# Fitting a minibinder to a DUF3806 protein from Agromyces

A helical surface that mixes charged and nonpolar side chains poses a chemical problem: a binder must displace water from the nonpolar parts without leaving buried charges unpaired. The site on this DUF3806 domain-containing protein from Agromyces is such a surface. All structures and binding outcomes here are computed predictions, not assay results.

Target sequence: MPLFGNRSRSALPPLAELVEQEREWIDAHLDLVEGTGTDVADADQVRGLYEHWAGRWKRINPPERSDPRTRINALGVALGEHLVRCTSLEWRITTDEYRPELVVINPRSRTMLSPVQLVEQNWLAEKPGTFITEVVEVERARNPAKGRRGRP

Starting binder sequence: MSSKLFKELLKRAQQVAANGSKEELEELEAEVEKRKEEARKESGDSGPVPPFVSEDMLDEILAMAEEALENR

This is the structural model for those sequences.
């Protein structure tokens, strides 16, 4: 019955479940975020941390700026974990690239987000943290949490 | 080196940030440098190690403690 494989670019790339090492990487970055007093379960707090860190970094003279990569990674992990906790999105890692990337996906709807890349793009573009709360609102509507009955 | 050791260093950095002295920060710096040297000896030329703990993560632990002391 299938006439041919549809290889369109809208198809999800090859993905794998996380192994222990990748989960530990996520956990370490969550520990960093929570070490600042930020509650990952609260999207407004994750946004607040982004605005604190990116705002301070932007105001520091360029020769004195630290490399923001780890903070960008930590914020992306915090955003992705928030999404996993409050939507039907799940962590996966890409496998068809020379450099694997953590993503959150809904395999039924084929939704895929790279939360680290999203934070990086906005950070480097010097955007405010509004994208964080906006993406959470959008994804809660598009990928509602499954099987939640009688959960007040 | 393991996620357990990373968590211990992070906890120590949080303690330095909250109530520590500059001397305690210097002790943490020395321990972090020691762990970076151990990681380099183990990995050889495999270069960037995408595992659960990297030198960048260790540097961030120090940066967090330094920033907190500056704000006190």
């Amino acid at each position: 019955m299938p006439l041919f494989g549809n290889r369109s670019r809208s198809a999800l790339p090859p993905l794998a479940e996380l192994v222990e090492q990748e989960r530990e990487w996520i956990d370490a970055h969550l520990d960093l975020v929570e070490g600042t007093g930020t509650d990952v379960a609260d999207a407004d707090q994750v946004r607040g941390l982004y605005e604190h860190w990116a705002g301070r970094w932007k105001r520091i003279n360029p020769p004195e700026r630290s490399d923001p990569r780890t903070r960008i990674n930590a914020l992306g992990v915090a955003l992705g974990e928030h999404l996993v906790r409050c939507t039907s999105l799940e962590w996966r890692i890409t496998t068809d690239e020379y450099r694997p990337e953590l993503v959150v996906i809904n395999p039924r709807s084929r939704t895929m987000l790279s939360p680290v890349q999203l934070v990086e793009q906005n950070w480097l573009a010097e955007k405010p943290g509004t994208f964080i709360t906006e993406v959470v609102e959008v994804e809660r509507a598009r990928n509602p949490a499954k099987g939640r009955r009688g959960r007040p | 080196m393991s996620s357990k050791l990373f968590k211990e260093l992070l906890k120590r950095a949080q303690q330095v940030a909250a109530n520590g002295s500059k001397e305690e920060l210097e002790e943490l710096e020395a321990e972090v440098e020691k762990r970076k040297e151990e990681a380099r000896k183990e990995s050889g030329d495999s270069g960037p190690v995408p595992p659960f703990v990297s030198e960048d993560m260790l540097d961030e632990i120090l940066a967090m403690a330094e920033e907190a002391l500056e704000n006190r």

The binder has 72 residues and three helices, and it begins without a reliable pose on the target. Each mutant is compared with the baseline, the best design up to that point.

## 1. E60R

This substitution reverses a charge on binder helix 3, where E60 has no assignable target partner. The mutant ranks worse. Its placement is also uncertain, so no contact explains the drop.

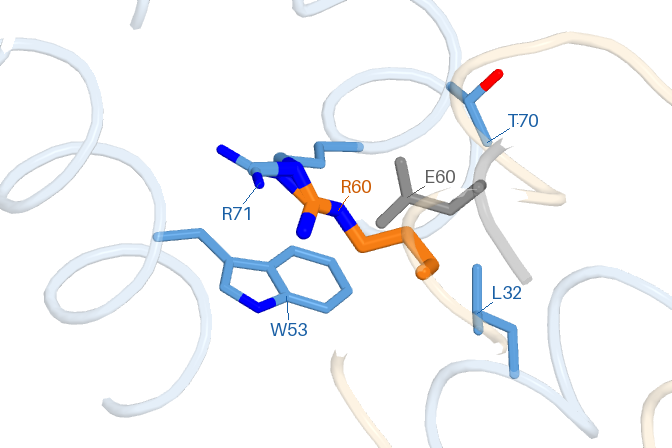
E60R near target L32, W53, T70 and R71, with the old side chain in gray, the new one in orange and target residues in blue. These views use one predicted model apiece and draw its polar contacts as dashes; the discussion ignores those that don't recur across predictions.

## 2. M57Q

Binder M57, on helix 3 and with unknown contacts, becomes a polar glutamine of similar size. The calculation disfavors the change. No dependable pose emerges, and the loss of nonpolar surface is only a possible cause.

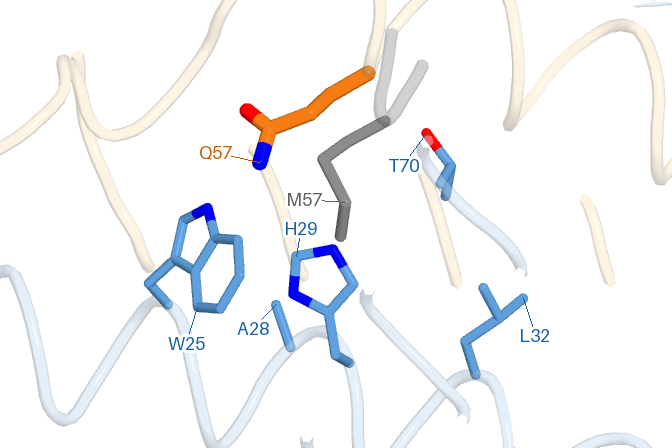
M57Q with target W25, A28, H29, L32 and T70.

## 3. E60H

Histidine puts a mostly neutral ring in place of the acid of binder E60, whose partners are undefined. This mutant ranks lower. It has no settled pose from which to read a reason.

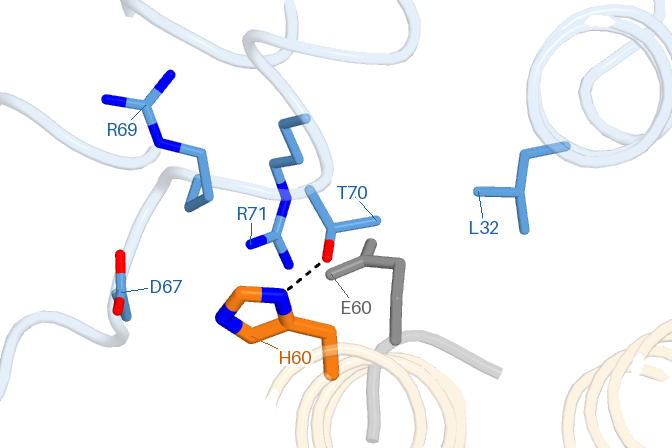
E60H with target L32, D67, R69, T70 and R71.

## 4. F6M

On binder helix 1, aromatic F6 becomes a flexible but still nonpolar methionine. Its original contacts are unknown. The ranking is about the same, the pose stays unresolved, and the substitution is not kept.

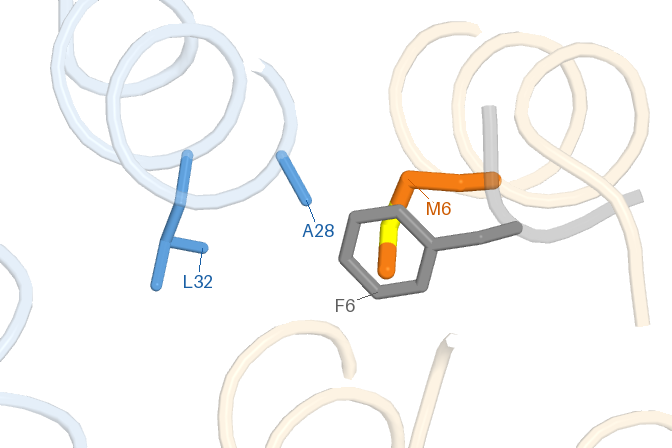
F6M beside target A28 and L32.

## 5. F6M and M57E

F6M now comes with an acid in place of binder M57, and neither original residue has established contacts. The pair is a poorer predicted binder, again without a trustworthy pose. Since F6M alone is neutral, M57E is the likelier cause, consistent with a preference for a nonpolar side chain at position 57.

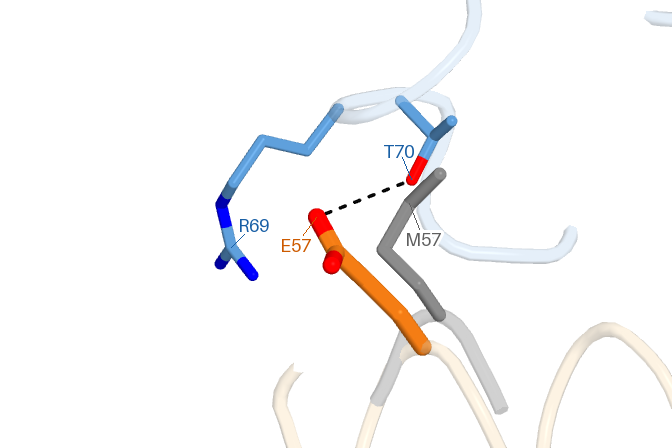
M57E near target R69 and T70, with the old binder laid onto the new pose.

## 6. L10E and E67D

Binder L10 on helix 1 becomes acidic, while binder E67 on helix 3 keeps its charge but is shortened by one carbon. What either originally touches is undetermined. The mutant ranks worse, leaving the starting design as the baseline. The pose remains uncertain, and the two effects cannot be separated.

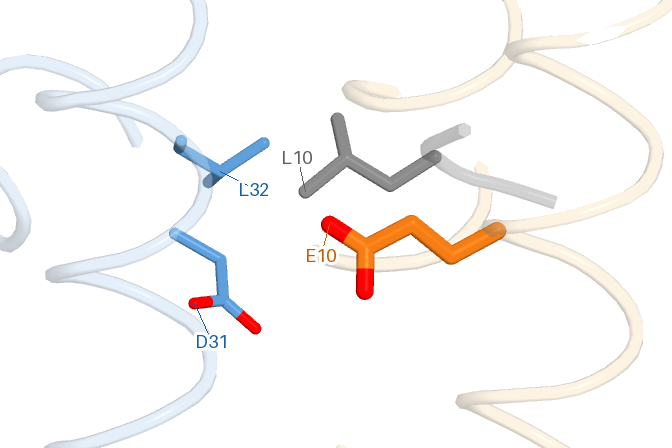
L10E beside target D31 and L32.

## 7. S3R and L10I

Two residues of binder helix 1 change, neither with known partners: small S3 becomes a long, positive arginine, and L10 becomes its beta-branched isomer. The mutant ranks far higher and becomes the baseline.

The binder now adopts a well-defined pose. Its R3 lies against target D27 and forms salt bridges with D27 and D31, while its I10 rests on target D31 and L32. These aspartates are about one helical turn apart, a spacing that arginine can span, so the charge pairing plausibly fixes the binder's position. Isoleucine packing may also contribute, and neither substitution can take the credit alone.

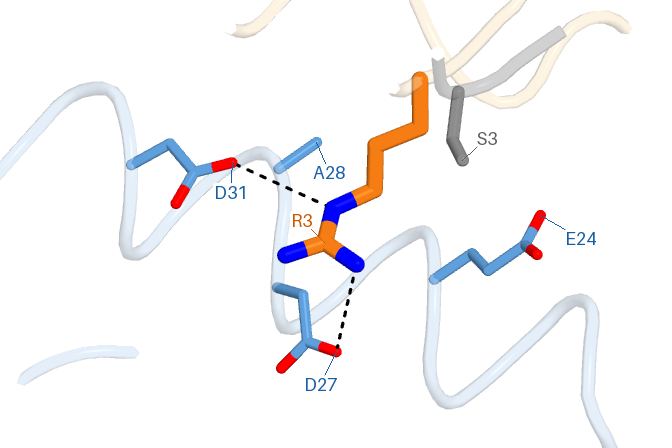
S3R with target E24, D27, A28 and D31.

## 8. S54R and M57E

Binder loop residue S54, which only grazes target T70, becomes arginine. Binder M57, nestled against target A28, H29 and L32, becomes glutamate. The calculation strongly disfavors the pair.

The defined pose is lost. A carboxylate would be poorly solvated against alanine and leucine, which fits the earlier results with polar residues at position 57. S54R may share the blame.

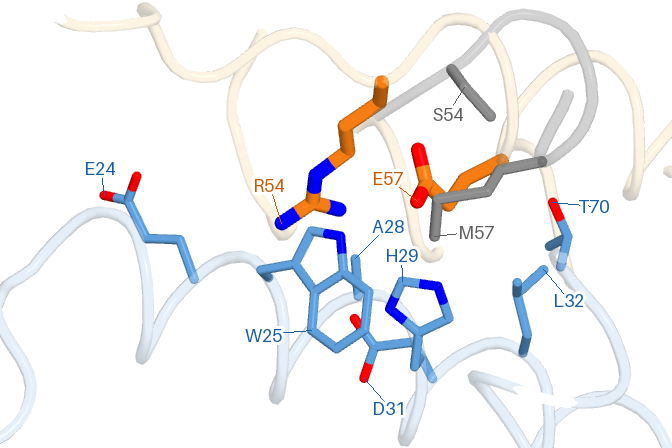
M57E and S54R with target E24, W25, A28, H29, D31, L32 and T70.

## 9. E60H

Histidine returns at binder position 60, where E60 now lies against target L32, T70 and R71 and forms a salt bridge with R71. The mutant ranks far lower and can no longer be placed reliably. Loss of the salt bridge could be responsible, as could a poor fit of the rigid ring.

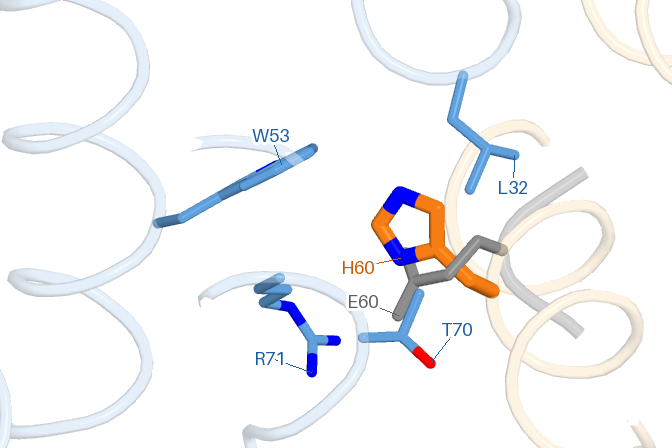
E60H with target L32, W53, T70 and R71.

## 10. E60V

A small, nonpolar valine replaces the same binder glutamate, which touches target L32 and T70 and pairs with R71. The result is a far better predicted binder, and E60V is carried forward.

V60 contacts the same target residues without the salt bridge, and elsewhere binder E70 gains one with target R56. A charge at position 60 is therefore dispensable. Valine probably suits target L32 and the aliphatic stem of R71 while avoiding the cost of partly burying an acid. Histidine and arginine also remove the acid, but may be too bulky or polar for this spot.

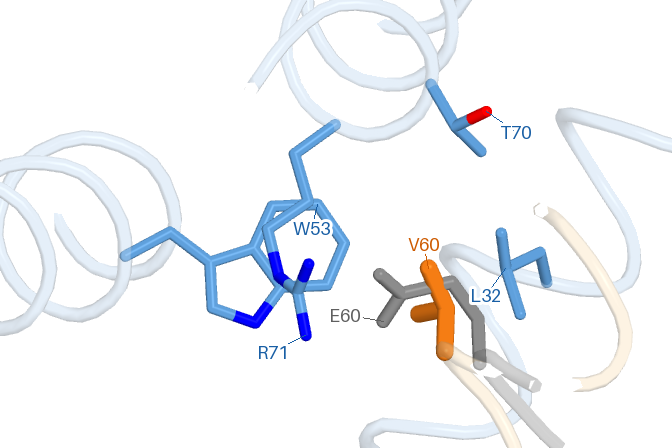
E60V with target L32, W53, T70 and R71.

## 11. F6W

Binder F6, which rests on target A28, is enlarged to tryptophan. The mutant ranks about level with the baseline, which stays as it is. W6 also touches A28, although the binder sits in a different pose. The larger ring appears to be tolerated without adding anything.

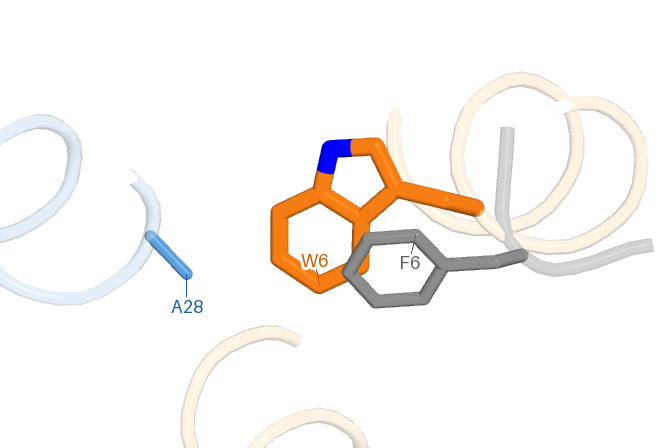
F6W beside target A28, with the old binder laid onto the new pose.

## 12. E67I

Isoleucine replaces binder E67, which hydrogen-bonds to target H52 and lies along target R56 in a salt bridge. This mutant ranks far worse.

I67 still touches R56 but makes neither polar interaction. Binder D56 also ends up near target D67, bringing like charges together. Unlike the glutamate at position 60, this one seems to provide interactions that nonpolar packing cannot replace.

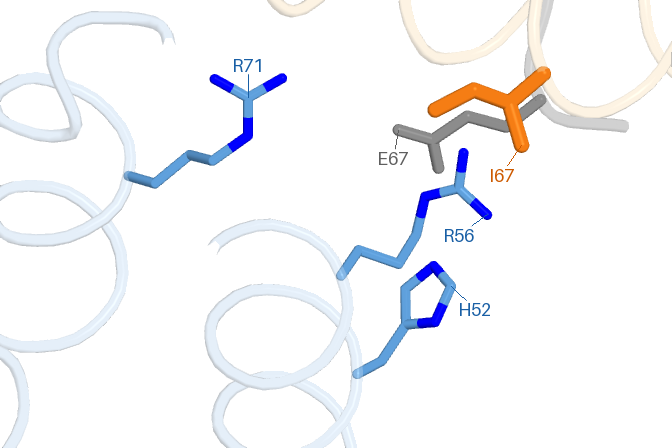
E67I with target H52, R56 and R71.

## 13. F52P

In the binder loop before helix 3, F52 leans on target E24 and is changed to proline. The calculation favors the substitution, and it joins the baseline.

P52 keeps the E24 contact while other parts of the interface adjust. Binder R3 gains packing against target A28, F6 moves from A28 to L32, and M57 picks up contact with L32. Binder V60 leaves target T70, and the bridge from binder E70 to target R56 disappears. Proline restricts the backbone and may hold the loop in a useful shape, but the contacts do not single out a cause.

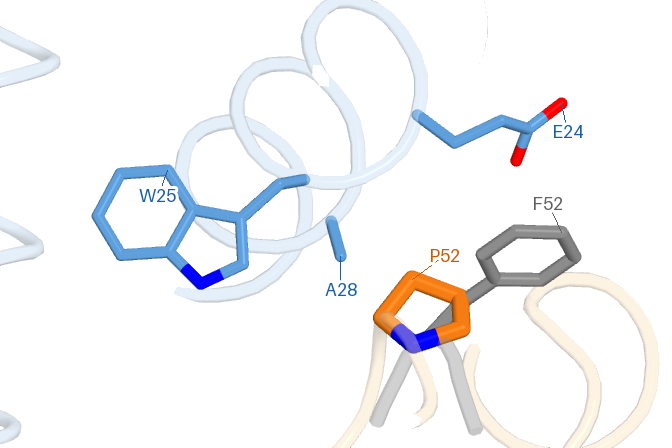
F52P with target E24, W25 and A28.

## 14. F6R and P50N

Binder F6, now against target D31 and L32, becomes arginine, and binder loop residue P50, which just brushes target Q21, becomes asparagine. Together they give a much poorer predicted binder.

R6 touches target A28 and forms a salt bridge with D31, while N50 has no lasting contact. Binder R3 loses its own D31 bridge and its packing against D27 and A28. Binder E70 regains its bridge to target R56, but binder D56 approaches the like charge of target D67. The arginines may compete for D31, though a more flexible loop could also matter.

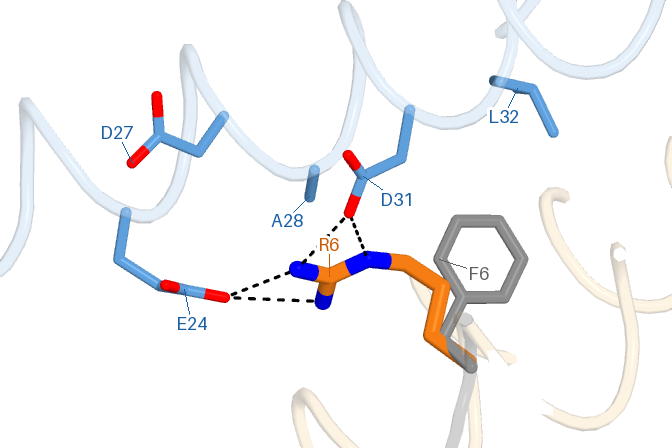
F6R with target E24, D27, A28, D31 and L32.

## 15. E8K and E26A

Binder E8 on helix 1 becomes lysine and E26 on helix 2 becomes alanine. Neither glutamate consistently touches the target. The ranking is essentially unchanged, and the pair is not kept. The new residues make no steady contact either, suggesting that a more positive charge outside the interface does little.

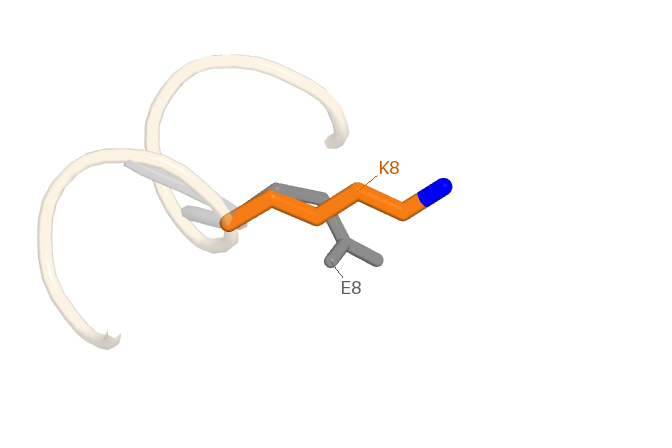
E8K, with no target residue close enough to be drawn.

## 16. M64E

On binder helix 3, M64 sits against target T36 and is replaced by glutamate. The calculation shows no real preference, so methionine stays. E64 instead contacts target W53 and hydrogen-bonds to it, which may offset the lost packing.

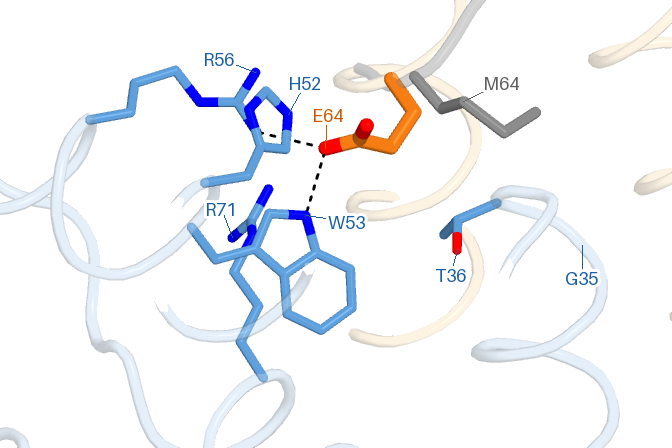
M64E with target G35, T36, H52, W53, R56 and R71.

## 17. F6R

Arginine replaces binder F6, the neighbor of target D31 and L32, this time with P50 intact. The mutant ranks far lower, so F6R alone is enough for a large loss.

Again R6 touches target A28 and pairs with D31, while binder R3 loses both of those interactions. Binder V60 regains target T70, and binder D56 again nears target D67. The new salt bridge seems only to displace an existing one, at the price of nonpolar cover for L32. Methionine and tryptophan, tolerated on earlier baselines, bring no competing charge.

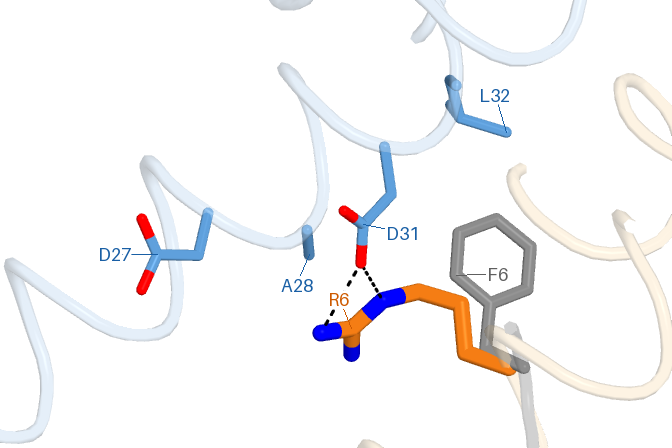
F6R with target D27, A28, D31 and L32.

## The resulting design and what this target wants

The best design is mutant 13, which carries S3R, L10I, F52P and E60V. It ranks far better than the start, and its interface is predicted with confidence.

Final binder sequence: MSRKLFKELIKRAQQVAANGSKEELEELEAEVEKRKEEARKESGDSGPVPPPVSEDMLDVILAMAEEALENR

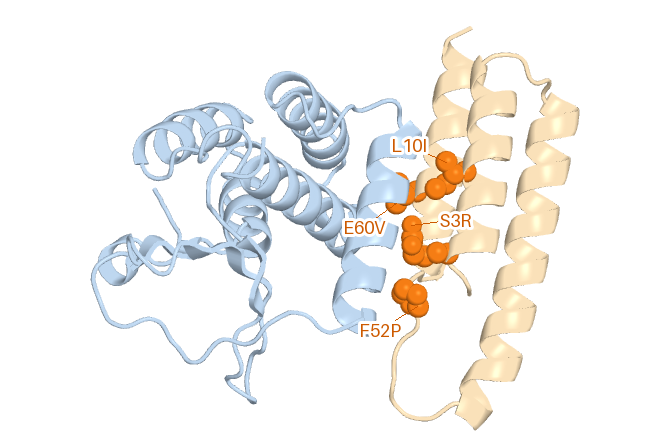
The final complex, with the target in pale blue, the binder in pale orange and the side chains that differ from the start as orange spheres.

The predictions favor a nonpolar center flanked by matched charges. On the acidic side, binder R3 forms salt bridges with target E24, D27 and D31, and binder I10 lies against D31 and G35, though the benefit of these two residues is known only jointly. On the basic side, the predictions favor keeping binder E67 to engage target H52 and R56.

The center is target L32, covered by binder F6, M57 and V60. The favored side chains are a sizable hydrophobe at 6, methionine at 57, where it also meets target A28 and H29, and compact valine at 60, beside target W53 and R71. Proline is preferred to phenylalanine at loop position 52, while position 64 accepts methionine or glutamate. Binder K7, Q14, V49 and D56 also touch the target, but their importance is untested.

The predictions argue against polar residues at binder position 57, histidine or arginine at 60, a hydrophobe in place of E67, and an arginine at 6 that takes a partner from R3. They favor charge where it has a partner of its own, and nonpolar side chains around target L32.